# Nanobody substitutions against a Haloferula rhodanese-like domain-containing protein

Target, a rhodanese-like domain-containing protein from Haloferula: MPADKLPDPASGFELSVKDVEALAPAIASGELCLVDCREQDEWDFNRITGATLVPLSSFAEAAEQVVNANKPTIVYCHHGIRSMRAASWLRSRGLEQSWSMRGGIDAWSDQIDSAVPKY

Starting nanobody, numbered sequentially along the chain: QVQLVESGGGLVQAGGSLRLSCAASGITSSDVIMGWYRQAPGKERELVAGIESDGSFTYYADSVKGRFTISRDNAKNTVYLQMNSLKPEDTAVYYCAADEPGLFGGDYWGQGTQVTVSS

Computed backbone of the complex, before any changes:
Amino acid sequence: MPADKLPDPASGFELSVKDVEALAPAIASGELCLVDCREQDEWDFNRITGATLVPLSSFAEAAEQVVNANKPTIVYCHHGIRSMRAASWLRSRGLEQSWSMRGGIDAWSDQIDSAVPKY
Amino acid sequence: QVQLVESGGGLVQAGGSLRLSCAASGITSSDVIMGWYRQAPGKERELVAGIESDGSFTYYADSVKGRFTISRDNAKNTVYLQMNSLKPEDTAVYYCAADEPGLFGGDYWGQGTQVTVSS
């Protein structure tokens, strides 16, 4: 799915793990930003290929580059709660095309890539 | 251990009001993010409203903005969702959620409370 086929941001804050998997080429090309908003210790344990770590604990400072890049952005965390906050914060800063990946990396491990360990 | 207990659901006629409560126990971190999610039959779970731990920021799904109000009573560790002008489309199981960040933190969900809005 090319980045220009993303849903209307007004229709919701979440994308499924299947939607994000389909966007992998756009993530790899840099058309989309994939943001991991978990903490460093979680990132050290596992991660999704192509993601950039932007911890929620320092998000206001650390996410400045994400806002300035002004690209469609997908945020994930462990189970999808923290990333809903992060996506909402990004939209409040003018990055309207911000979504949370439903179910986080836990759902990604279950449904997309079983090589990603669960915790 | 963290527990979230929802209450206040029920059957109400369209145009009516309900107030949901989520009592939290066992939370030891001040950085916990709390919110309300809902899942209607045959639909994916969606964010309804969220609130920062200090109450300084609230966010709402577009479909409920202006009708629903999230609030927090830190003395009671309780989050509320005041739902006014209810519509049949608001029919869903409503879940309280809390997220403690970090590898040893957790994402916690209540058991859910049914809200049914009759036309």

Nothing was measured in a lab, so all structures and outcomes here are computed predictions.

## Met34 to Arg, Asp107 to Phe

Once Met34 to Arg in CDR1 and Asp107 to Phe in CDR3 were made, the predicted interaction was strengthened. Met34 had made no consistent contact, and Arg34 only grazed the target's Ile81. Asp107 had rested against the target's His79 and Ile81, whereas Phe107 leaned on His79. An aromatic ring may suit that histidine better than a carboxylate, but neither substitution was isolated. This mutant became the running best.

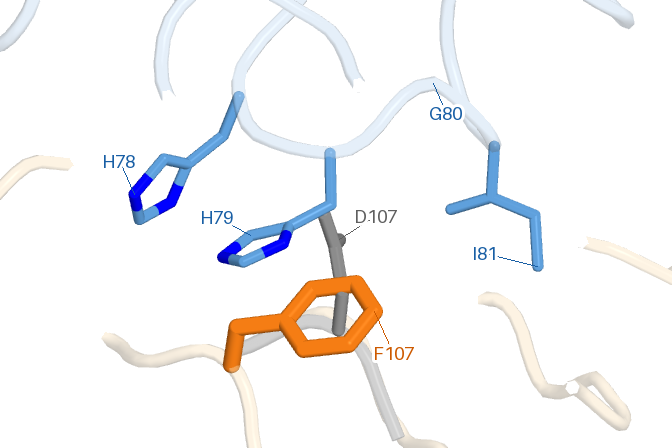
Asp107 to Phe beside the target's His79 and Ile81, with the old side chain gray, the new one orange and target residues blue. Only one of the repeated predictions is pictured each time, with dashes for its possible hydrogen bonds; some don't hold up in repeat predictions, and the text doesn't count them.

## Asp99 to Gln

Swapping CDR3's Asp99 to Gln gave a weaker predicted binder. Both side chains touched the target's Ile81 and Arg82, but the neutral amide could not keep the salt bridge to Arg82, a likely cost. The binder's Pro101 also left that arginine. Asp99 stayed.

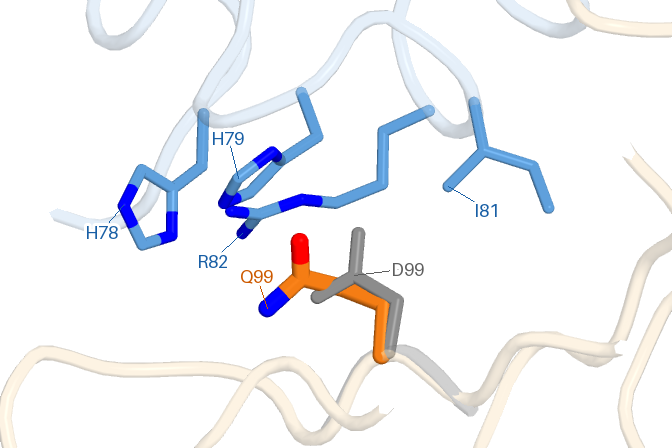
Asp99 to Gln near the target's Ile81 and Arg82.

## Glu52 to Asp

For Glu52 to Asp in CDR2, the model expected binding to rise. Either acid formed a salt bridge with the target's Arg85, so the gain probably lay nearby. With the shorter side chain, the binder's Asp31 also paired with Arg85, Ile33 settled against it, and Phe57 reached the target's Met84. Asp52 was carried forward.

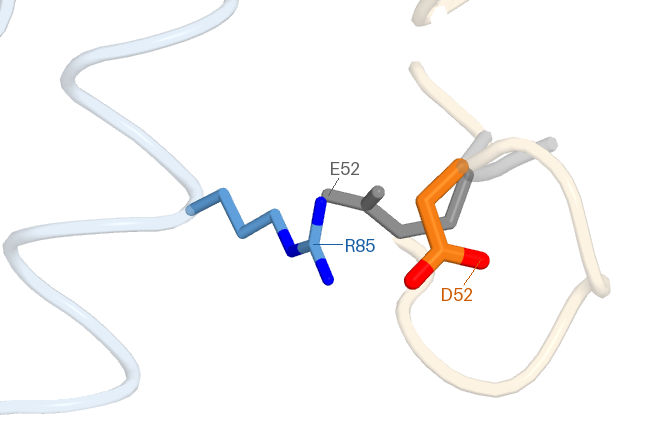
Glu52 to Asp beside the target's Arg85.

## Asp99 to Tyr, Leu103 to Phe

With Asp99 to Tyr and Leu103 to Phe in CDR3, the modelled interaction was badly undermined. Tyr99 offered the target's Arg82 a hydrogen bond in place of a salt bridge. Leu103 had hydrogen-bonded through its backbone to the target's Asp41 and nestled against Asp41, Phe45 and Tyr119, while Phe103 found no lasting contact. Either loss could have mattered, and neither substitution was kept.

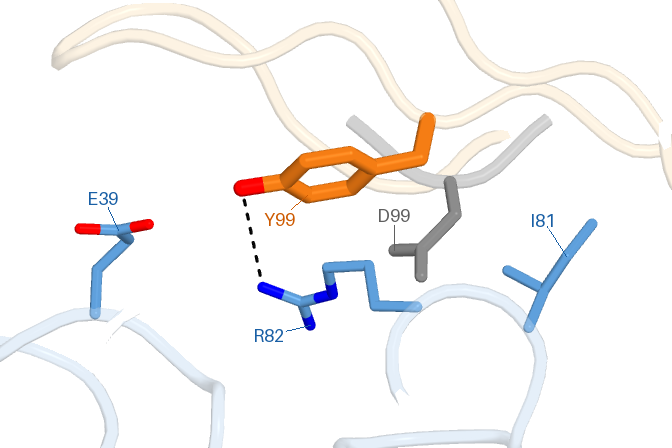
Asp99 to Tyr near the target's Glu39, Ile81 and Arg82.

## Ile33 to Phe

Swapping CDR1's Ile33 to Phe left predicted binding about level with the running best. The ring kept isoleucine's contacts with the target's Ile81, Arg82 and Arg85 and extended to Leu56. However, the binder's Asp31 lost its salt bridge to Arg85, so gains and losses may have cancelled. Ile33 remained.

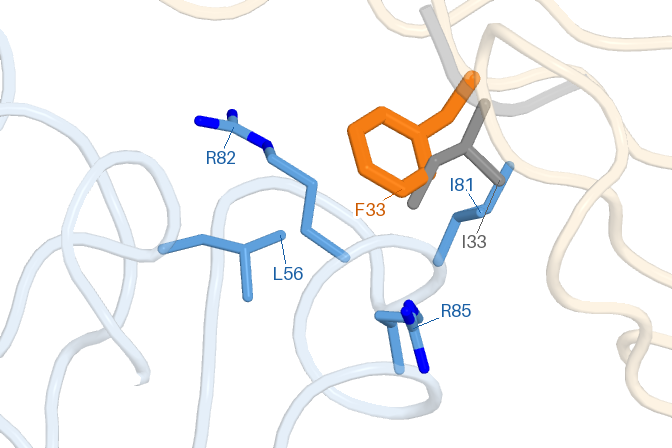
Ile33 to Phe among the target's Leu56, Ile81, Arg82 and Arg85.

## Asp31 to Asn, Asp52 to Arg, Leu103 to Arg

For Asp31 to Asn, Asp52 to Arg and Leu103 to Arg, spanning all three CDRs, the model expected binding to fall sharply. Both aspartates had formed salt bridges with the target's Arg85. Asn31 fell out of contact, and Arg52 put a positive charge beside that arginine. Arg103 kept leucine's contacts and added the target's Glu42, so the trouble more likely lay around Arg85. The mutant was dropped.

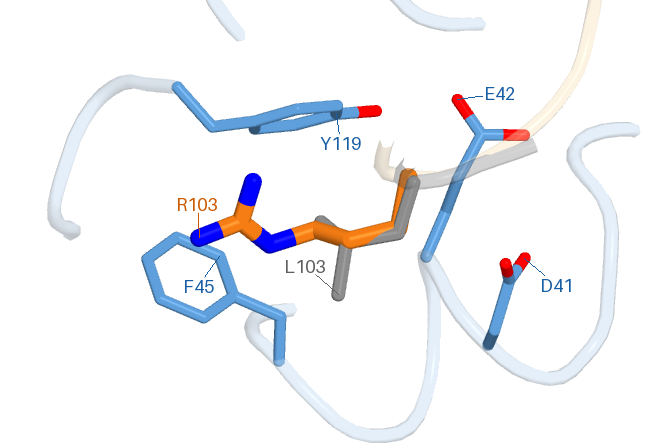
Leu103 to Arg against the target's Asp41, Glu42, Phe45 and Tyr119.

## Asp99 to Glu

Once Asp99 to Glu was made, the predicted interaction was severely weakened. Glu99 retained the salt bridge to the target's Arg82 but no longer fitted snugly against Ile81 and Arg82, and the binder's Asp31 and Ile33 lost hold of the target's Arg85. Charge alone was apparently not enough, since an extra methylene seemed to disturb the surrounding fit. Asp99 was retained.

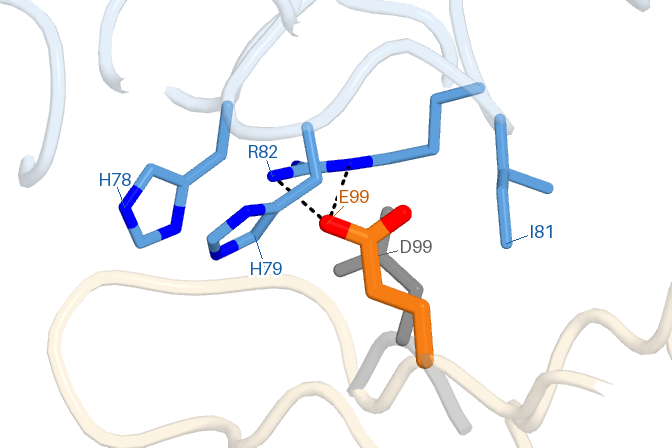
Asp99 to Glu near the target's His79, Ile81 and Arg82.

## Asp99 to Arg, Leu103 to Trp, Phe107 to Ile

Swapping in Asp99 to Arg, Leu103 to Trp and Phe107 to Ile produced a far weaker predicted binder. The model could not place it reliably, so no new contacts could be read. The original residues had engaged the target's Arg82, Phe45 patch and His79, respectively. Repulsion between Arg99 and Arg82 was one plausible contributor. The running best stood.

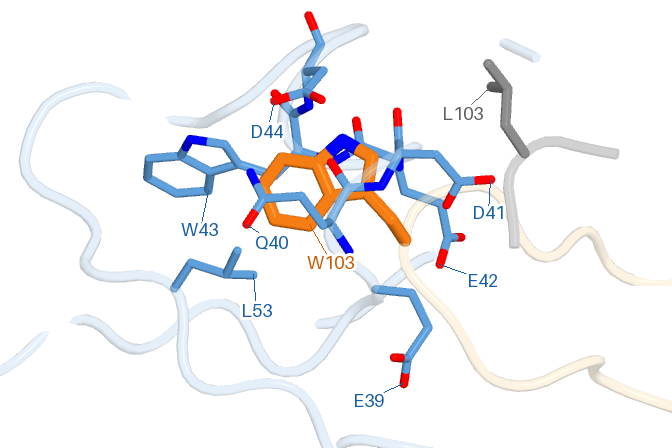
Leu103 to Trp, laid onto the earlier design's pose, near the target's Asp41, Glu42 and Trp43.

## Tyr59 to Glu, Phe107 to Leu

For Tyr59 to Glu in CDR2 with Phe107 to Leu, the model expected a steep fall in binding. Tyr59 had touched the target's Phe13 and Met84, whereas Glu59 kept only Met84. Leu107 still met the target's His79, but the binder's framework Tyr37 lost its hydrogen bond to that residue's backbone. Removing either ring could have loosened the fit, and both were left in place.

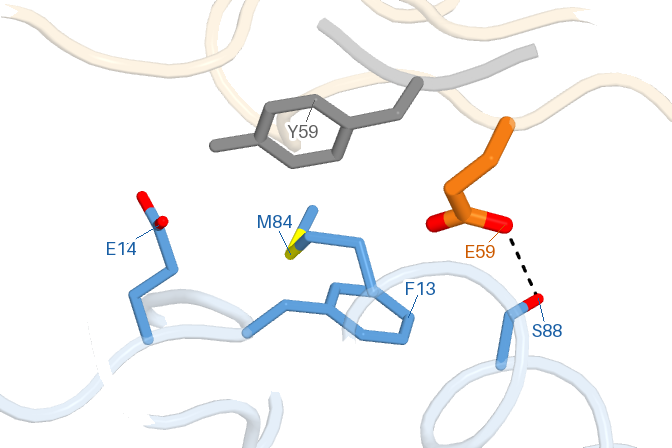
Tyr59 to Glu near the target's Phe13 and Met84.

## Pro101 to Gly, Leu103 to Phe, Phe104 to Trp

With Pro101 to Gly, Leu103 to Phe and Phe104 to Trp in CDR3, the modelled interaction was strengthened. Pro101 had lain against the target's Arg82, while Gly101 merely brushed Arg82 and Glu42. Phe103 preserved leucine's contacts with the target's Asp41, Phe45 and Tyr119, and Trp104 lost phenylalanine's faint touch on Asp41. The framework's Trp109 reached the target's His79, but the contacts did not clearly explain the gain. This mutant became the running best.

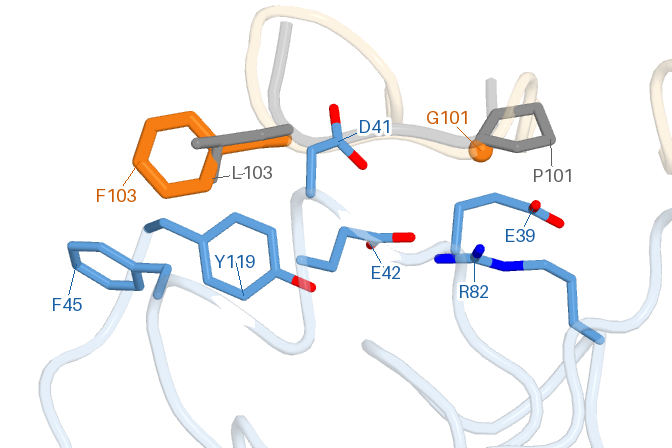
Leu103 to Phe and Pro101 to Gly near the target's Asp41, Glu42, Phe45, Arg82 and Tyr119.

## Gly101 to Ile, Trp104 to Phe

Swapping in Gly101 to Ile and Trp104 to Phe yielded a stronger predicted binder. Where glycine had offered almost nothing, Ile101 pressed against the target's Leu56, Ser57 and Arg82. Unlike the disengaged tryptophan, Phe104 occupied the target's Asp41, Glu42, Phe45 and Tyr119 patch, from which the binder's Phe103 largely withdrew. The rearranged loop plausibly buried more nonpolar surface, though the credit could not be divided. Both substitutions were carried forward.

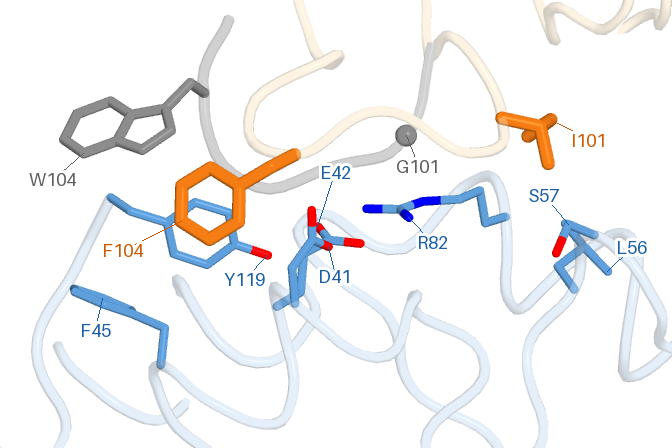
Gly101 to Ile and Trp104 to Phe with the target's Asp41, Phe45, Leu56, Ser57, Arg82 and Tyr119.

## Phe57 to Trp

For Phe57 to Trp in CDR2, the model expected binding to hold. Both rings lay across the target's Met84, Arg85 and Ser88. Tryptophan added a hydrogen bond to Ser88, which may have been worth little more than the bond to water it would replace. Phe57 stayed.

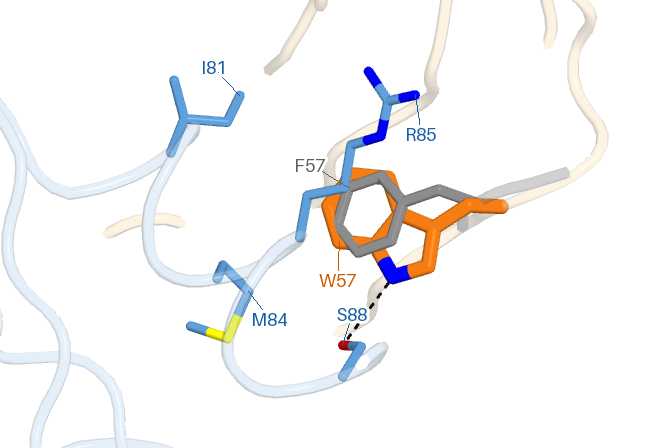
Phe57 to Trp against the target's Met84, Arg85 and Ser88.

## Gly35 to Val, Tyr59 to His, Phe107 to Tyr

Once Gly35 to Val in CDR1, Tyr59 to His and Phe107 to Tyr were made, the predicted interaction was greatly undermined. Val35 pressed on the target's Ile81, which glycine had only skimmed. His59 added the target's Phe13 to its Met84 contact, and Tyr107 kept His79 and Ile81. Yet the binder shifted, losing its Asp31 salt bridge and Tyr37 hydrogen bond, possibly because valine crowded Ile81. None was kept.

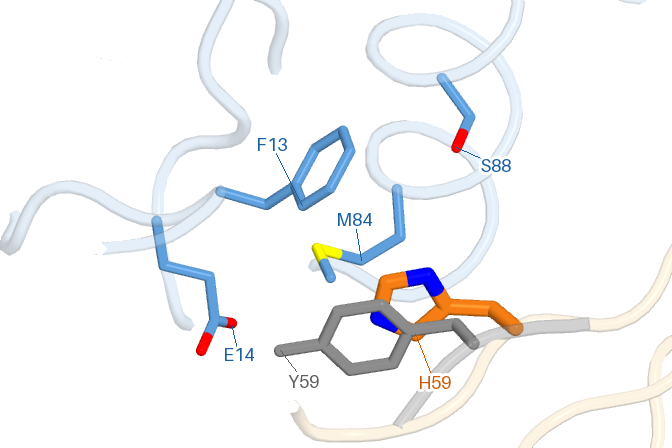
Tyr59 to His near the target's Phe13 and Met84.

## Tyr59 to Glu, Phe103 to Ile

Swapping in Tyr59 to Glu and Phe103 to Ile gave a much weaker predicted binder. Glu59 kept the target's Met84, reached Arg85 and hydrogen-bonded to Ser88. Ile103 engaged the target's Asp41, Phe45 and Tyr119, where Phe103 had just grazed Glu42. Meanwhile the binder's Asp31 and Ile33 let go of Arg85, suggesting that the new contacts came at the expense of better ones. The mutant was discarded.

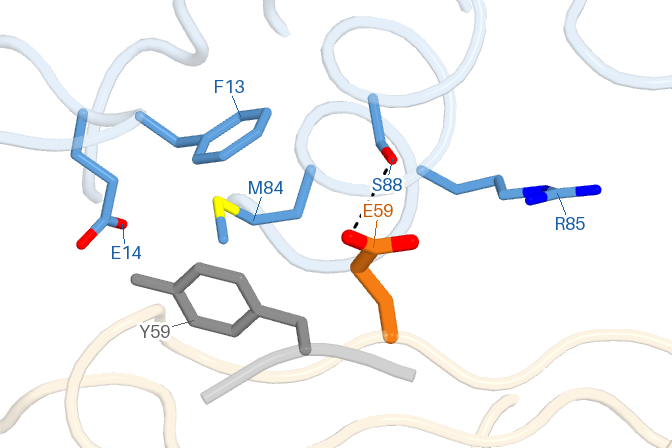
Tyr59 to Glu near the target's Met84, Arg85 and Ser88.

## Phe107 to Leu

For Phe107 to Leu alone, the model expected binding to drop heavily. Phe107 had covered the target's His79 and Ile81, and with leucine no dependable binding arrangement emerged. Since leucine is also hydrophobic, the ring's size or flat shape probably mattered. Phe107 remained.

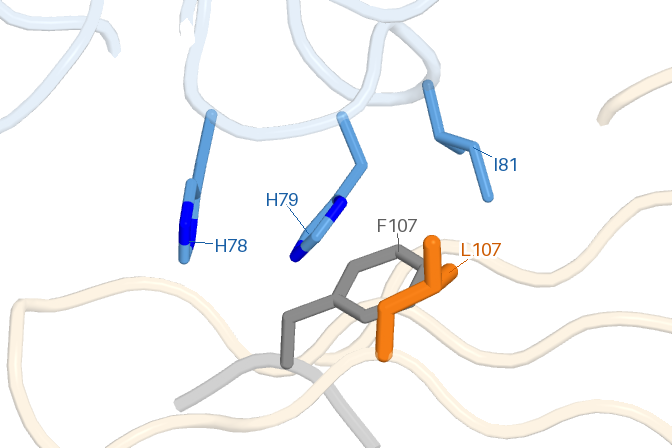
Phe107 to Leu near the target's His78, His79 and Ile81.

## Tyr59 to Phe, Phe103 to Ile

With Tyr59 to Phe and Phe103 to Ile, the modelled interaction was badly weakened. Phe59 spread from the target's Met84 onto Ile81 and Arg85, and Ile103 again moved onto the Phe45 patch. The binder sat differently, its Asp31 and Ile33 left Arg85, and its framework Glu44 lost a hydrogen bond to the target's Gln111. Both Ile103 mutants also replaced Tyr59, so the blame could not be assigned. The running best was unchanged.

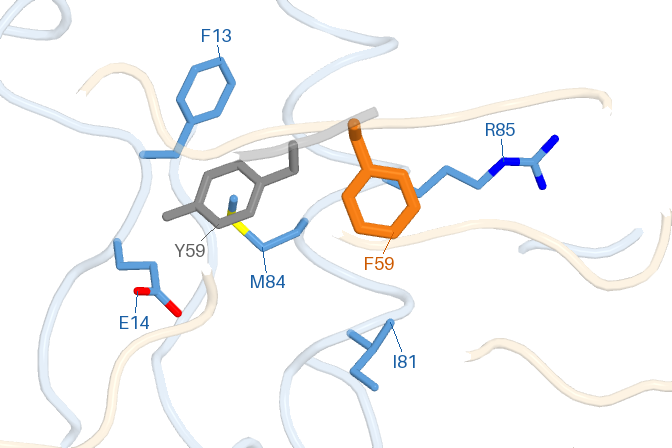
Tyr59 to Phe near the target's Ile81, Met84 and Arg85.

## Gly35 to Val, Asp99 to Glu, Phe104 to Leu

Swapping in Gly35 to Val, Asp99 to Glu and Phe104 to Leu left a far weaker predicted binder. Val35 again leaned on the target's Ile81, and Glu99 kept the Arg82 salt bridge without aspartate's close fit. Leu104 vacated the target's Phe45 patch, the binder's Phe103 moved in, and the overall orientation changed. Glu99 had already been costly alone and probably contributed. All three were dropped.

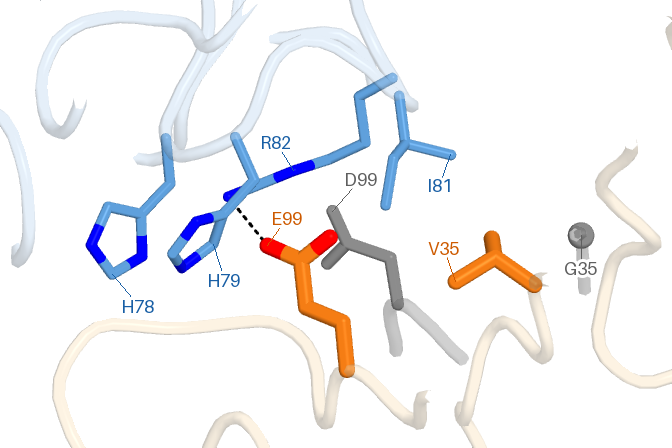
Asp99 to Glu and Gly35 to Val near the target's His79, Ile81 and Arg82.

## Asp99 to Gln, Phe104 to Ile

For Asp99 to Gln with Phe104 to Ile, the model expected a large fall in binding. Gln99 traded the salt bridge to the target's Arg82 for a hydrogen bond, and Ile104 lost phenylalanine's hold on Asp41, Glu42, Phe45 and Tyr119. The binder's Phe107 also slipped off the target's Ile81. Both ends of the CDR3 grip seemed to suffer, and neither substitution was kept.

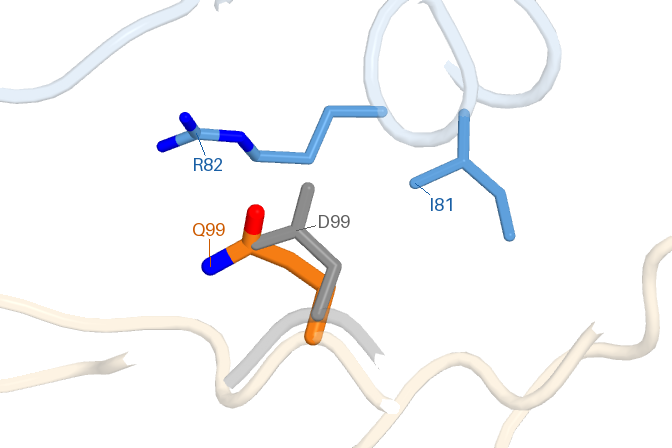
Asp99 to Gln beside the target's Ile81 and Arg82.

## The best design and what the predictions favor

The best design came from the Gly101 to Ile, Trp104 to Phe mutant: QVQLVESGGGLVQAGGSLRLSCAASGITSSDVIRGWYRQAPGKERELVAGIDSDGSFTYYADSVKGRFTISRDNAKNTVYLQMNSLKPEDTAVYYCAADEIGFFGGFYWGQGTQVTVSS

Relative to the start, it carried Met34 to Arg, Glu52 to Asp, Pro101 to Ile, Leu103 to Phe and Asp107 to Phe. It was predicted to bind far better, with a confidently modelled interface.

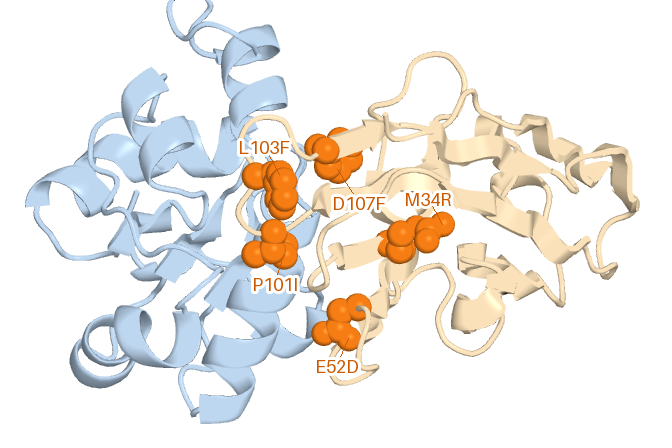
The final complex, with the target pale blue, the binder pale orange and side chains that differ from the start as orange spheres.

The predictions favored short acids facing the target's helical arginines: Asp99 for Arg82, and Asp52 with Asp31 for Arg85. Around these, they favored nonpolar cover from Ile33 over the target's Ile81 and both arginines, Ile101 against Leu56 and Ser57, Phe104 on the Phe45 and Tyr119 patch, and Phe107 over His79 and Ile81. The binder's Phe57 and Tyr59 covered the target's Met84, while its framework Tyr37, Glu44, Leu47 and Trp109 completed the interface. Larger rings at binder positions 33 and 57 were tolerated without benefit.

The clearest things to avoid were replacing Asp99, even with Glu, and swapping Phe107 for Leu. Mutants with a positive charge facing either arginine, Val35, a replaced Tyr59 or an aliphatic residue at 104 also fared poorly, although those substitutions were only tried in combination. New contacts did not pay off in the predictions when the binder's Asp31 lost its hold on the target's Arg85.